A binder for this site on a tick Ig-like domain-containing protein has to satisfy two kinds of chemistry at once. An extended loop offers greasy side chains and exposed backbone, while the neighbouring surface carries histidines and acidic groups that need polar partners. The binder here is a nanobody, numbered sequentially along its chain rather than by an antibody scheme. All structures and shifts in binding described here are computed predictions that no measurement has confirmed.

Target sequence: MVSEDRGSCRTPPLILPRASPAVTVVLTEGASADLPCDLGPRSDPAVKVWWHRADDPTTPLYTLDPPPGRRGNLMQARHSVAEPLRGRAHFSAVRRPALLSISSLRYEDHGLYVCNVEYKHGSRRSYDVELHIIGERRSRCC

Starting nanobody: DVQLQASGGGSVQAGGSLRLSCVASQNIFSLSSVGWYRQVPGSQRERVALIIKRLIIYAGSVEGRFTISRDNAKNSIYLQMNNLKPEDSAVYYCRAVRDEIYWGQGTQVTVSS

In silico complex, binder last:
């Protein structure tokens, strides 16, 4: 029996809507990571891509969002990078698989990342990447 | 050298329960991300349940039916599987990630309707 919940500090279990094969990247602090994202088949081109931590889906870390009226062209998309990754990350959508590169890795980067891909007709796919930074440390409460 | 040994599989009728166990040869689970995966022939291995840091994650297809747990004192992780369905039939593998990715050899679960 393992208890992850101690009174007022708890993390409820998270349900991911898709059971995808987890890609796992194992690295040390200070290294650079490439997190793959499967943009899906070329016959259904992606129109938007965004990354978030699995446990924080309302806080995008990196977004590739096309300008209004320009669906289906990620080459014209605006790159938005949130504070934890600002200055350390770049997402390239030209390669297969597409890669989110993160440099100068910190232990706090350890975790599960979700890449979401939206297609022209509104369908979506998600691709999970586990980034494991060697030397996992326990939190006192969370 | 780390060895993971999964056990507890078997045949069960739909609606039944099974409990899978995975024992490590070294005290590894306390510092690892740990999980259960499953695979049917011809398909990729899929994640069923994962503990990473303090986060527990389940596949949507097993929501409310499966529970992962970790017992660091016994150097073991478990998967309690309730209300089993024929779609849950697969080989189940335990996994741990510390400095490398370690896999168990798998245990077969067969659910008949």
């Amino acid at each position: 029996m393992v208890s992850e919940d101690r009174g007022s500090c708890r993390t409820p279990p998270l349900i991911l809507p898709r059971a995808s094969p987890a890609v796992t990247v194992v690295l040390t602090e200070g290294a650079s990571a490439d997190l793959p994202c499967d943009l899906g088949p070329r016959s259904d081109p992606a129109v938007k891509v965004w990354w978030h931590r699995a446990d924080d889906p309302t806080t995008p870390l990196y977004t590739l969002d096309p300008p209004p009226g320009r669906r289906g062209n990620l080459m014209q998309a605006r790159h938005s990078v949130a504070e934890p990754l600002r200055g350390r990350a770049h997402f390239s959508a030209v390669r297969r698989p597409a890669l989110l590169s993160i440099s100068s890795l910190r232990y706090e980067d350890h975790g599960l990342y979700v890449c979401n891909v939206e297609y022209k007709h509104g369908s979506r796919r998600s691709y999970d990447v586990e980034l494991h930074i060697i030397g996992e440390r326990r939190s006192r409460c969370c | 050298d780390v060895q993971l040994q999964a056990s507890g599989g078997g045949s069960v009728q739909a609606g039944g329960s099974l409990r899978l166990s995975c024992v490590a040869s070294q005290n590894i689970f306390s510092l690892s991300s740990v999980g259960w995966y499953r695979q049917v022939p011809g398909s990729q291995r899929e994640r069923v349940a994962l503990i990473i840091k303090r986060l527990i994650i389940y596949a949507g297809s097993v929501e409310g039916r499966f529970t992962i747990s970790r017992d660091n004192a016994k150097n073991s992780i478990y998967l309690q599987m309730n209300n089993l369905k024929p779609e849950d039939s697969a080989v189940y593998y335990c996994r741990a990630v510390r400095d490398e990715i370690y896999w168990g050899q798998g245990t077969q679960v067969t659910v008949s309707s």

At the outset, the nanobody's CDR2 runs alongside the target loop, pairing backbone to backbone with target Leu14 and Leu16. From CDR3, Arg95 forms a salt bridge with target Glu130 and a hydrogen bond with target Thr24, while framework Arg47 pairs with target Asp128. Each candidate is built from, and compared with, the best design so far, called the working design. Changes always refer to the nanobody.

The first candidate carries Ile52→Leu/Leu55→Asp, both in CDR2, and the modelled interface improves. Leu52 keeps the isoleucine's contacts with target His110, Gly111 and Glu130 but leaves Leu112. The new aspartate still touches target Leu14 and adds a hydrogen bond to target Thr11, although it sits near the like charge of the target's own Asp55. In CDR3, Val97 and Ile101 now reach target Val26. Neither change can be credited alone, and both enter the working design.

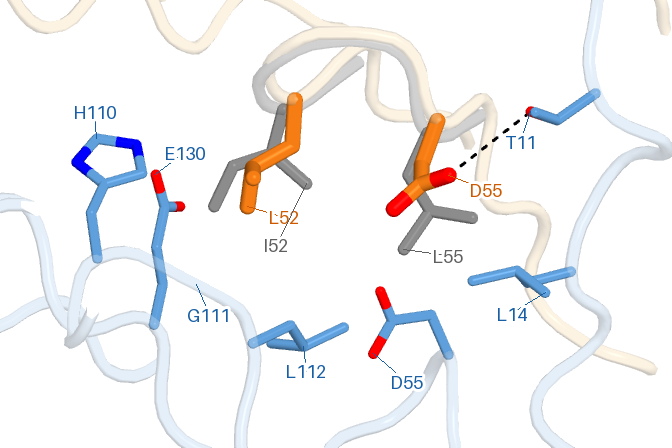
Ile52→Leu/Leu55→Asp near target Thr11, Leu14, Asp55 and His110, with old side chains gray, new ones orange and target residues blue. The close-ups each come from a single predicted structure, whose polar contacts are dashed; the text goes by what most predictions agree on, which may be fewer bonds.

With Arg98→Thr/Ile101→Arg in CDR3, the modelled interface deteriorates sharply, and no reliable binding arrangement emerges. Arg98 bonds to target His132 through its backbone, which threonine could in principle do too. Ile101 rests on target Thr24 and Val26, so a long, charged replacement is the more plausible culprit.

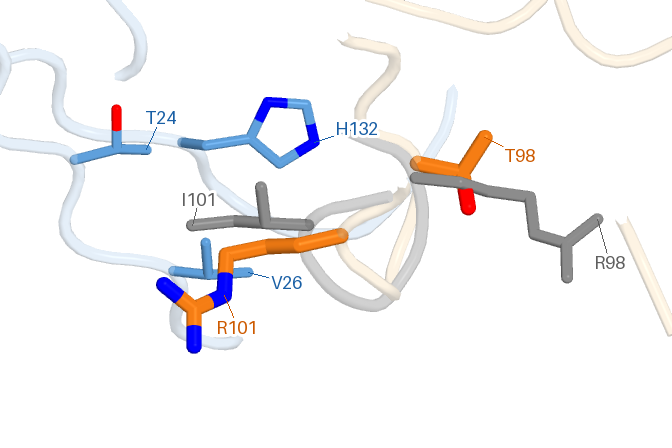
Arg98→Thr/Ile101→Arg laid onto the working design's pose, beside target Thr24, Val26 and His132.

Lys53→Gln/Arg95→His brings a steep deterioration, leaving the nanobody's placement uncertain. In the working design, CDR2's Lys53 lies against target His110, and Arg95 holds target Glu130 and Thr24. Histidine is shorter than arginine and mostly uncharged, so it probably cannot sustain that salt bridge.

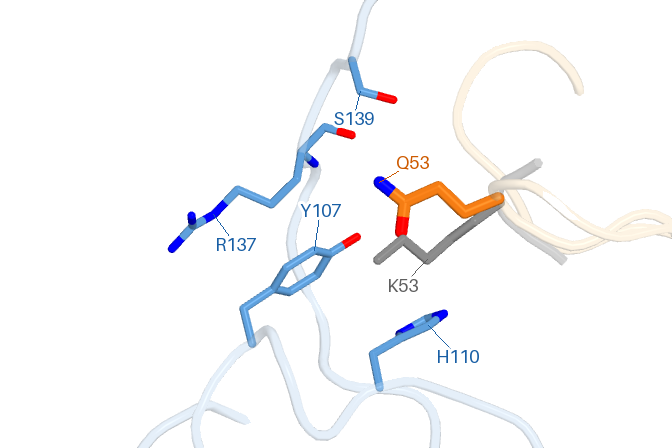
Lys53→Gln laid onto the working design's pose, near target Tyr107 and His110.

Next comes Leu52→Asn/Asp99→Glu, and the modelled interface deteriorates badly, with no trustworthy pose. Asp99 in CDR3 only grazes target Val26 and Ile134, whereas Leu52 sits against His110, Gly111 and Glu130. Asparagine may be too polar there, since covering an amide costs it its bonds to water.

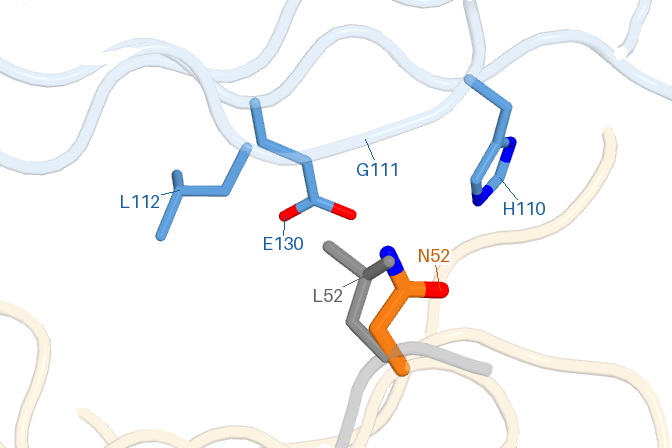
Leu52→Asn laid onto the working design's pose, by target His110, Gly111, Leu112 and Glu130.

The CDR2 pair Leu52→His/Tyr58→Ser also causes a severe deterioration, and the complex cannot be placed with confidence. Position 52 again receives a polar group. Serine could keep the backbone bonds from position 58 to target Leu14 and Leu16, but it lacks the ring that covers target Pro13 and Ile15. Either change could be responsible.

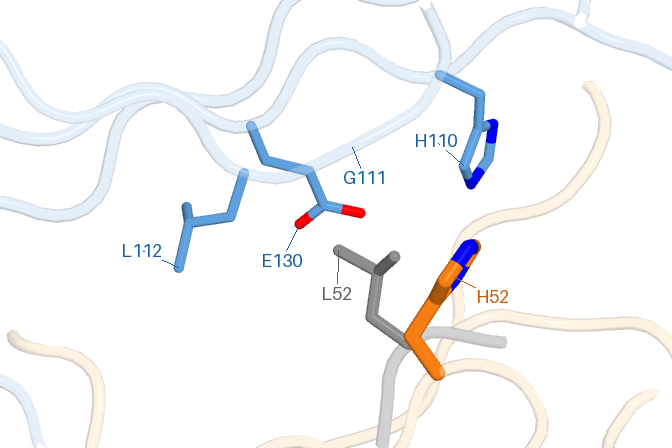
Leu52→His laid onto the working design's pose, facing target His110, Gly111, Leu112 and Glu130.

Under Ile57→Tyr/Arg95→Leu, the modelled interface deteriorates markedly and no settled arrangement is found. Ile57 in CDR2 nestles among target Leu14, Leu16 and Leu112, where tyrosine's hydroxyl might lack a partner. Leucine at 95, meanwhile, can offer neither a charge to target Glu130 nor a side-chain hydrogen bond to Thr24.

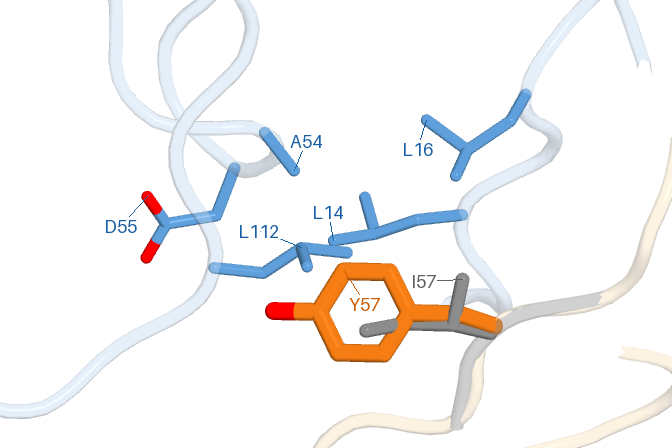
Ile57→Tyr laid onto the working design's pose, among target Leu14, Leu16 and Leu112.

Asp55→Asn/Tyr58→Phe leaves the modelled interface about level. Asparagine removes the like-charge pairing with target Asp55 but loses the hydrogen bond to Thr11, effects that may cancel. Phe58 keeps the backbone bonds and the contact with target Pro13, though not that with Ile15. The working design stays as it is.

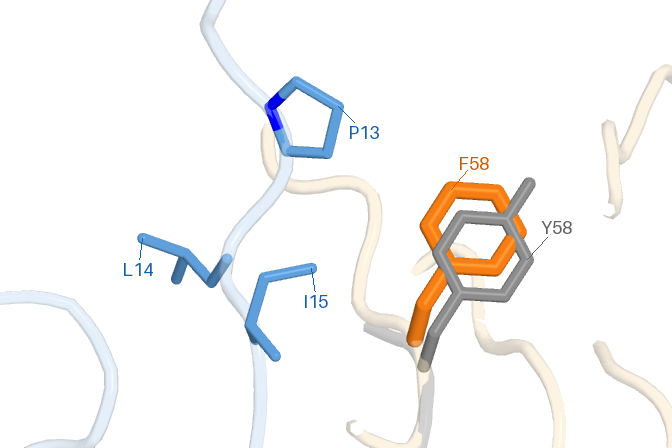
Tyr58→Phe beside target Pro13, Leu14 and Ile15.

With Lys53→Arg/Ile57→Phe, the modelled interface improves. Where lysine only leaned on target His110, arginine also hydrogen-bonds to it, lies against target Tyr107 and bonds to that residue's backbone. Phe57 retains the target's leucine cluster and extends to Ala54 and Asp55. In CDR1, Ser33 trades target Glu130 for His110 and His132. A broader polar head and a larger nonpolar face both seem to suit their surroundings, though their shares cannot be separated. Both are carried forward.

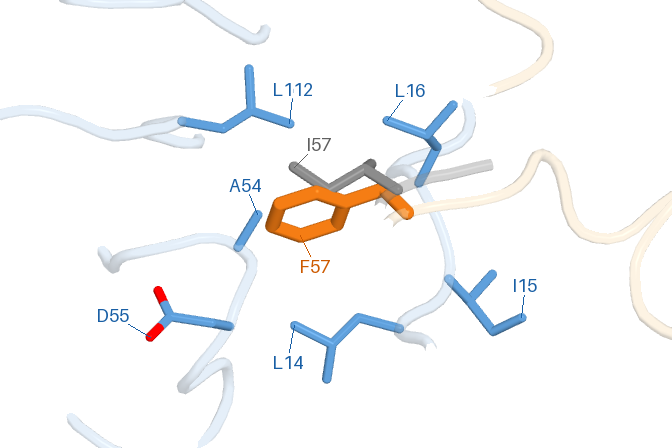
Ile57→Phe among target Leu14, Leu16, Ala54, Asp55 and Leu112.

Leu31→Arg/Tyr58→Phe produces no appreciable shift in the modelled interface. Arg31 in CDR1 turns a simple contact with target Glu136 into a salt bridge, while Phe58 reproduces the tyrosine's contacts. A salt bridge at an exposed edge may gain little because water competes for both charges. Neither change is kept.

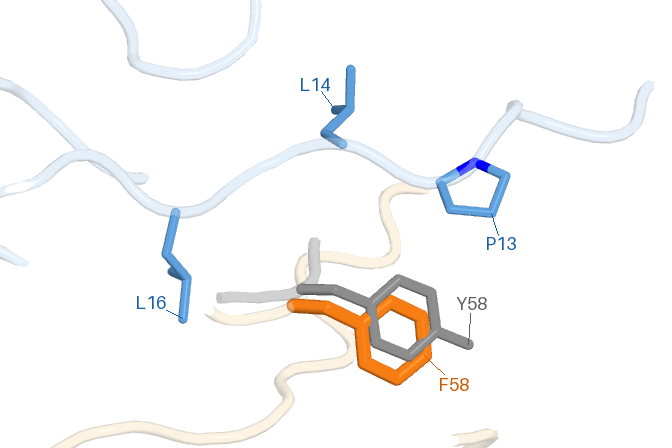
Tyr58→Phe next to target Pro13, Leu14 and Leu16.

For Asp55→Trp/Arg95→His, the deterioration is large, and the prediction yields no dependable complex. A bulky indole replaces a small acid beside target Leu14 and Asp55, and might crowd them. However, Arg95's links to target Glu130 and Thr24 are disturbed again, so this says little about tryptophan itself.

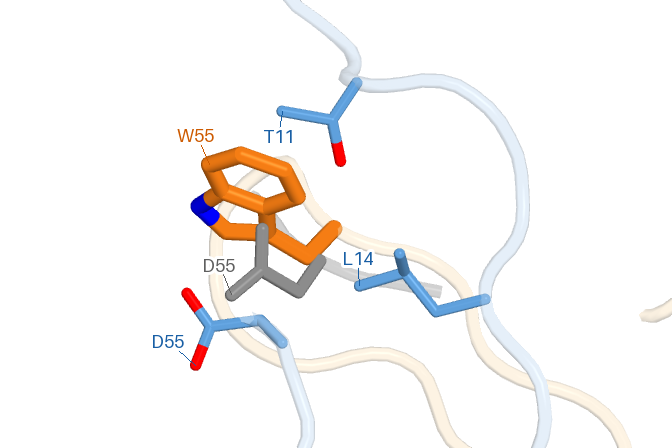
Asp55→Trp laid onto the working design's pose, near target Thr11, Leu14 and Asp55.

Asp55→Leu/Tyr58→Phe improves the modelled interface. Leucine, the original residue at 55, rests against target Asp55 without repulsion, although the contact with Leu14 goes. Phe58 keeps the tyrosine's contacts. Elsewhere, framework Glu46 and Arg47 gain contacts with target Ala19 and Arg18, and Ser32 bonds to target His132 as Ser33 lets go of both histidines. Phe58 has appeared in candidates that stayed level, which points tentatively to Leu55. Charge relief may not be the whole explanation, since asparagine offered that too without a gain. Both changes join the working design.

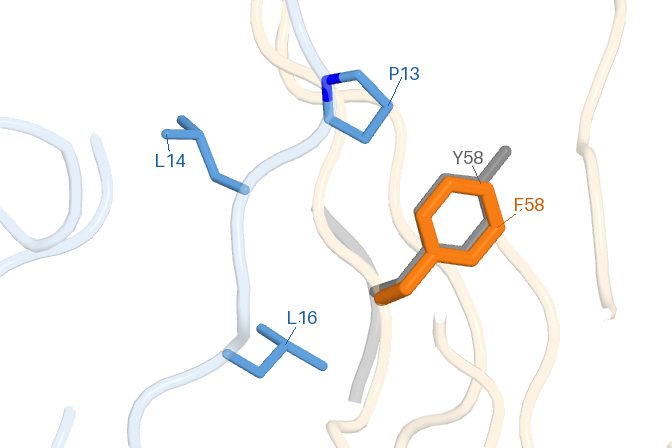
Tyr58→Phe alongside target Pro13, Leu14 and Leu16.

When Phe58→Trp/Arg95→Asn is applied, the modelled interface deteriorates heavily and the binding position becomes indeterminate. Tryptophan may be too large for the spot against target Pro13, where the backbone must also pair with the loop. Asparagine is neutral and probably too short to bridge target Thr24 and Glu130 as Arg95 does.

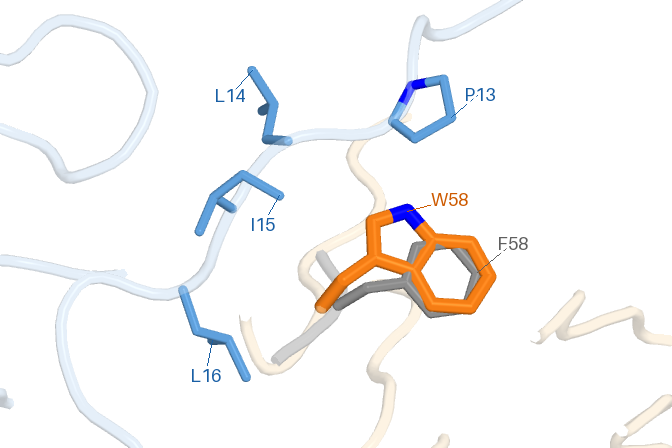
Phe58→Trp laid onto the working design's pose, by target Pro13, Leu14, Ile15 and Leu16.

Leu52→Ile/Ile101→Asn makes the modelled interface deteriorate greatly, although a pose is still obtained. Ile52 keeps target His110, Gly111 and Leu112 and adds His132. Asn101 loses the isoleucine's hold on target Thr24 and finds no steady partner. The recent gains at Ser32, Glu46 and Arg47 vanish, while Ser33 and Tyr37 form hydrogen bonds to the target. Losing nonpolar contact at 101 is a reasonable suspect, but the contacts do not fully explain so large a drop.

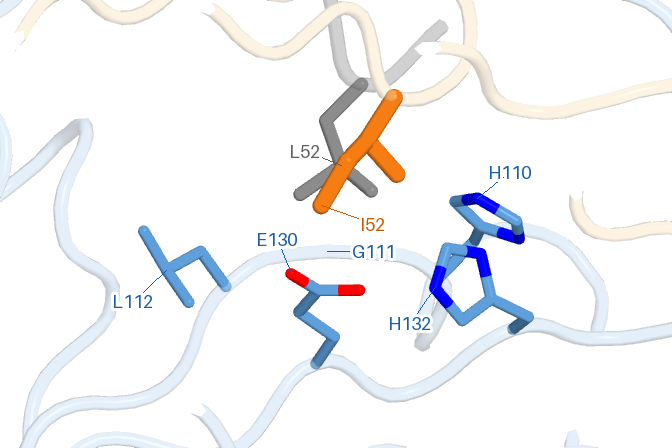
Leu52→Ile against target His110, Gly111, Leu112 and His132.

Leu55→His/Arg95→His leads to a major deterioration, with no credible placement on the target. Histidine replaces the leucine touching target Asp55, but any effect of its own is obscured by the accompanying loss of arginine opposite target Glu130. Every candidate lacking Arg95 has fared this way, whatever its other change.

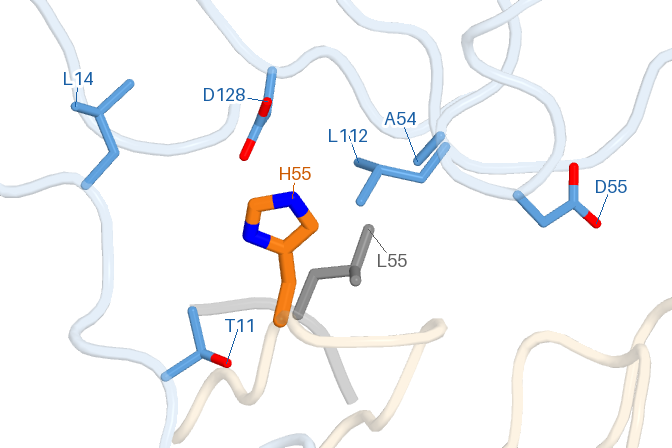
Leu55→His near target Thr11, Leu14, Ala54 and Asp55.

With Leu50→Asp/Phe57→Asn in CDR2, the modelled interface deteriorates drastically, and the pose is unresolved. Leu50 only brushes target Glu130, but aspartate would put a like charge beside it. Asn57 swaps the ring covering target Leu14, Leu16, Ala54 and Leu112 for a small polar group. Both changes look chemically unfavorable.

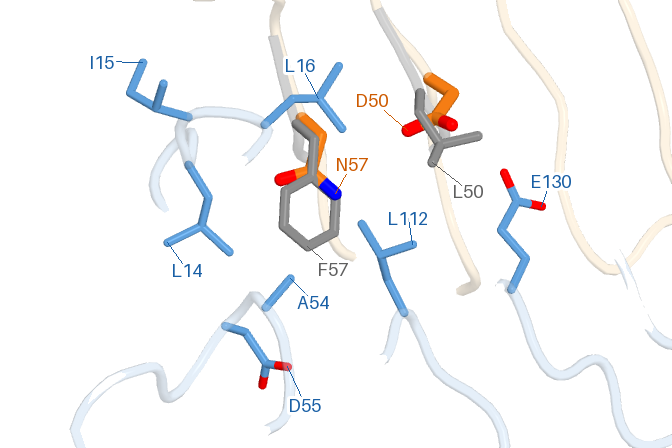
Leu50→Asp/Phe57→Asn laid onto the working design's pose, near target Leu14, Leu16, Leu112 and Glu130.

The best design overall is therefore the one produced by Asp55→Leu/Tyr58→Phe. It differs from the start by Ile52→Leu/Lys53→Arg/Ile57→Phe/Tyr58→Phe, and its modelled interface is confidently placed and greatly improved.

Final nanobody: DVQLQASGGGSVQAGGSLRLSCVASQNIFSLSSVGWYRQVPGSQRERVALILRRLIFFAGSVEGRFTISRDNAKNSIYLQMNNLKPEDSAVYYCRAVRDEIYWGQGTQVTVSS

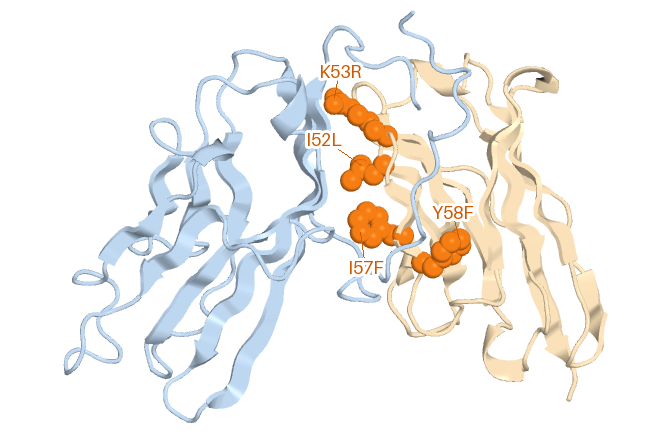
The whole final complex, with the target pale blue, the nanobody pale orange and side chains that differ from the start as orange spheres.

For this target, the predictions favor a CDR2 whose backbone at 56 and 58 pairs with the loop at target Leu14 and Leu16, supported by nonpolar side chains. These are phenylalanine at 57 in the leucine cluster, phenylalanine or tyrosine at 58 over target Pro13, leucine at 52 by target His110, and leucine at 55. Isoleucine at 101 covers target Thr24. Around that core, they favor arginine at 95 for target Glu130 and Thr24, and at 53 for target Tyr107 and His110. Arg47, never varied, maintains the salt bridge to target Asp128.

The predictions argue most consistently against replacing Arg95. They also discourage polar residues at 52, 57 and 101 and an acid near target Glu130, and they show no benefit from a peripheral salt bridge to target Glu136. Because every change was tried alongside another, these preferences remain inferences from pairs.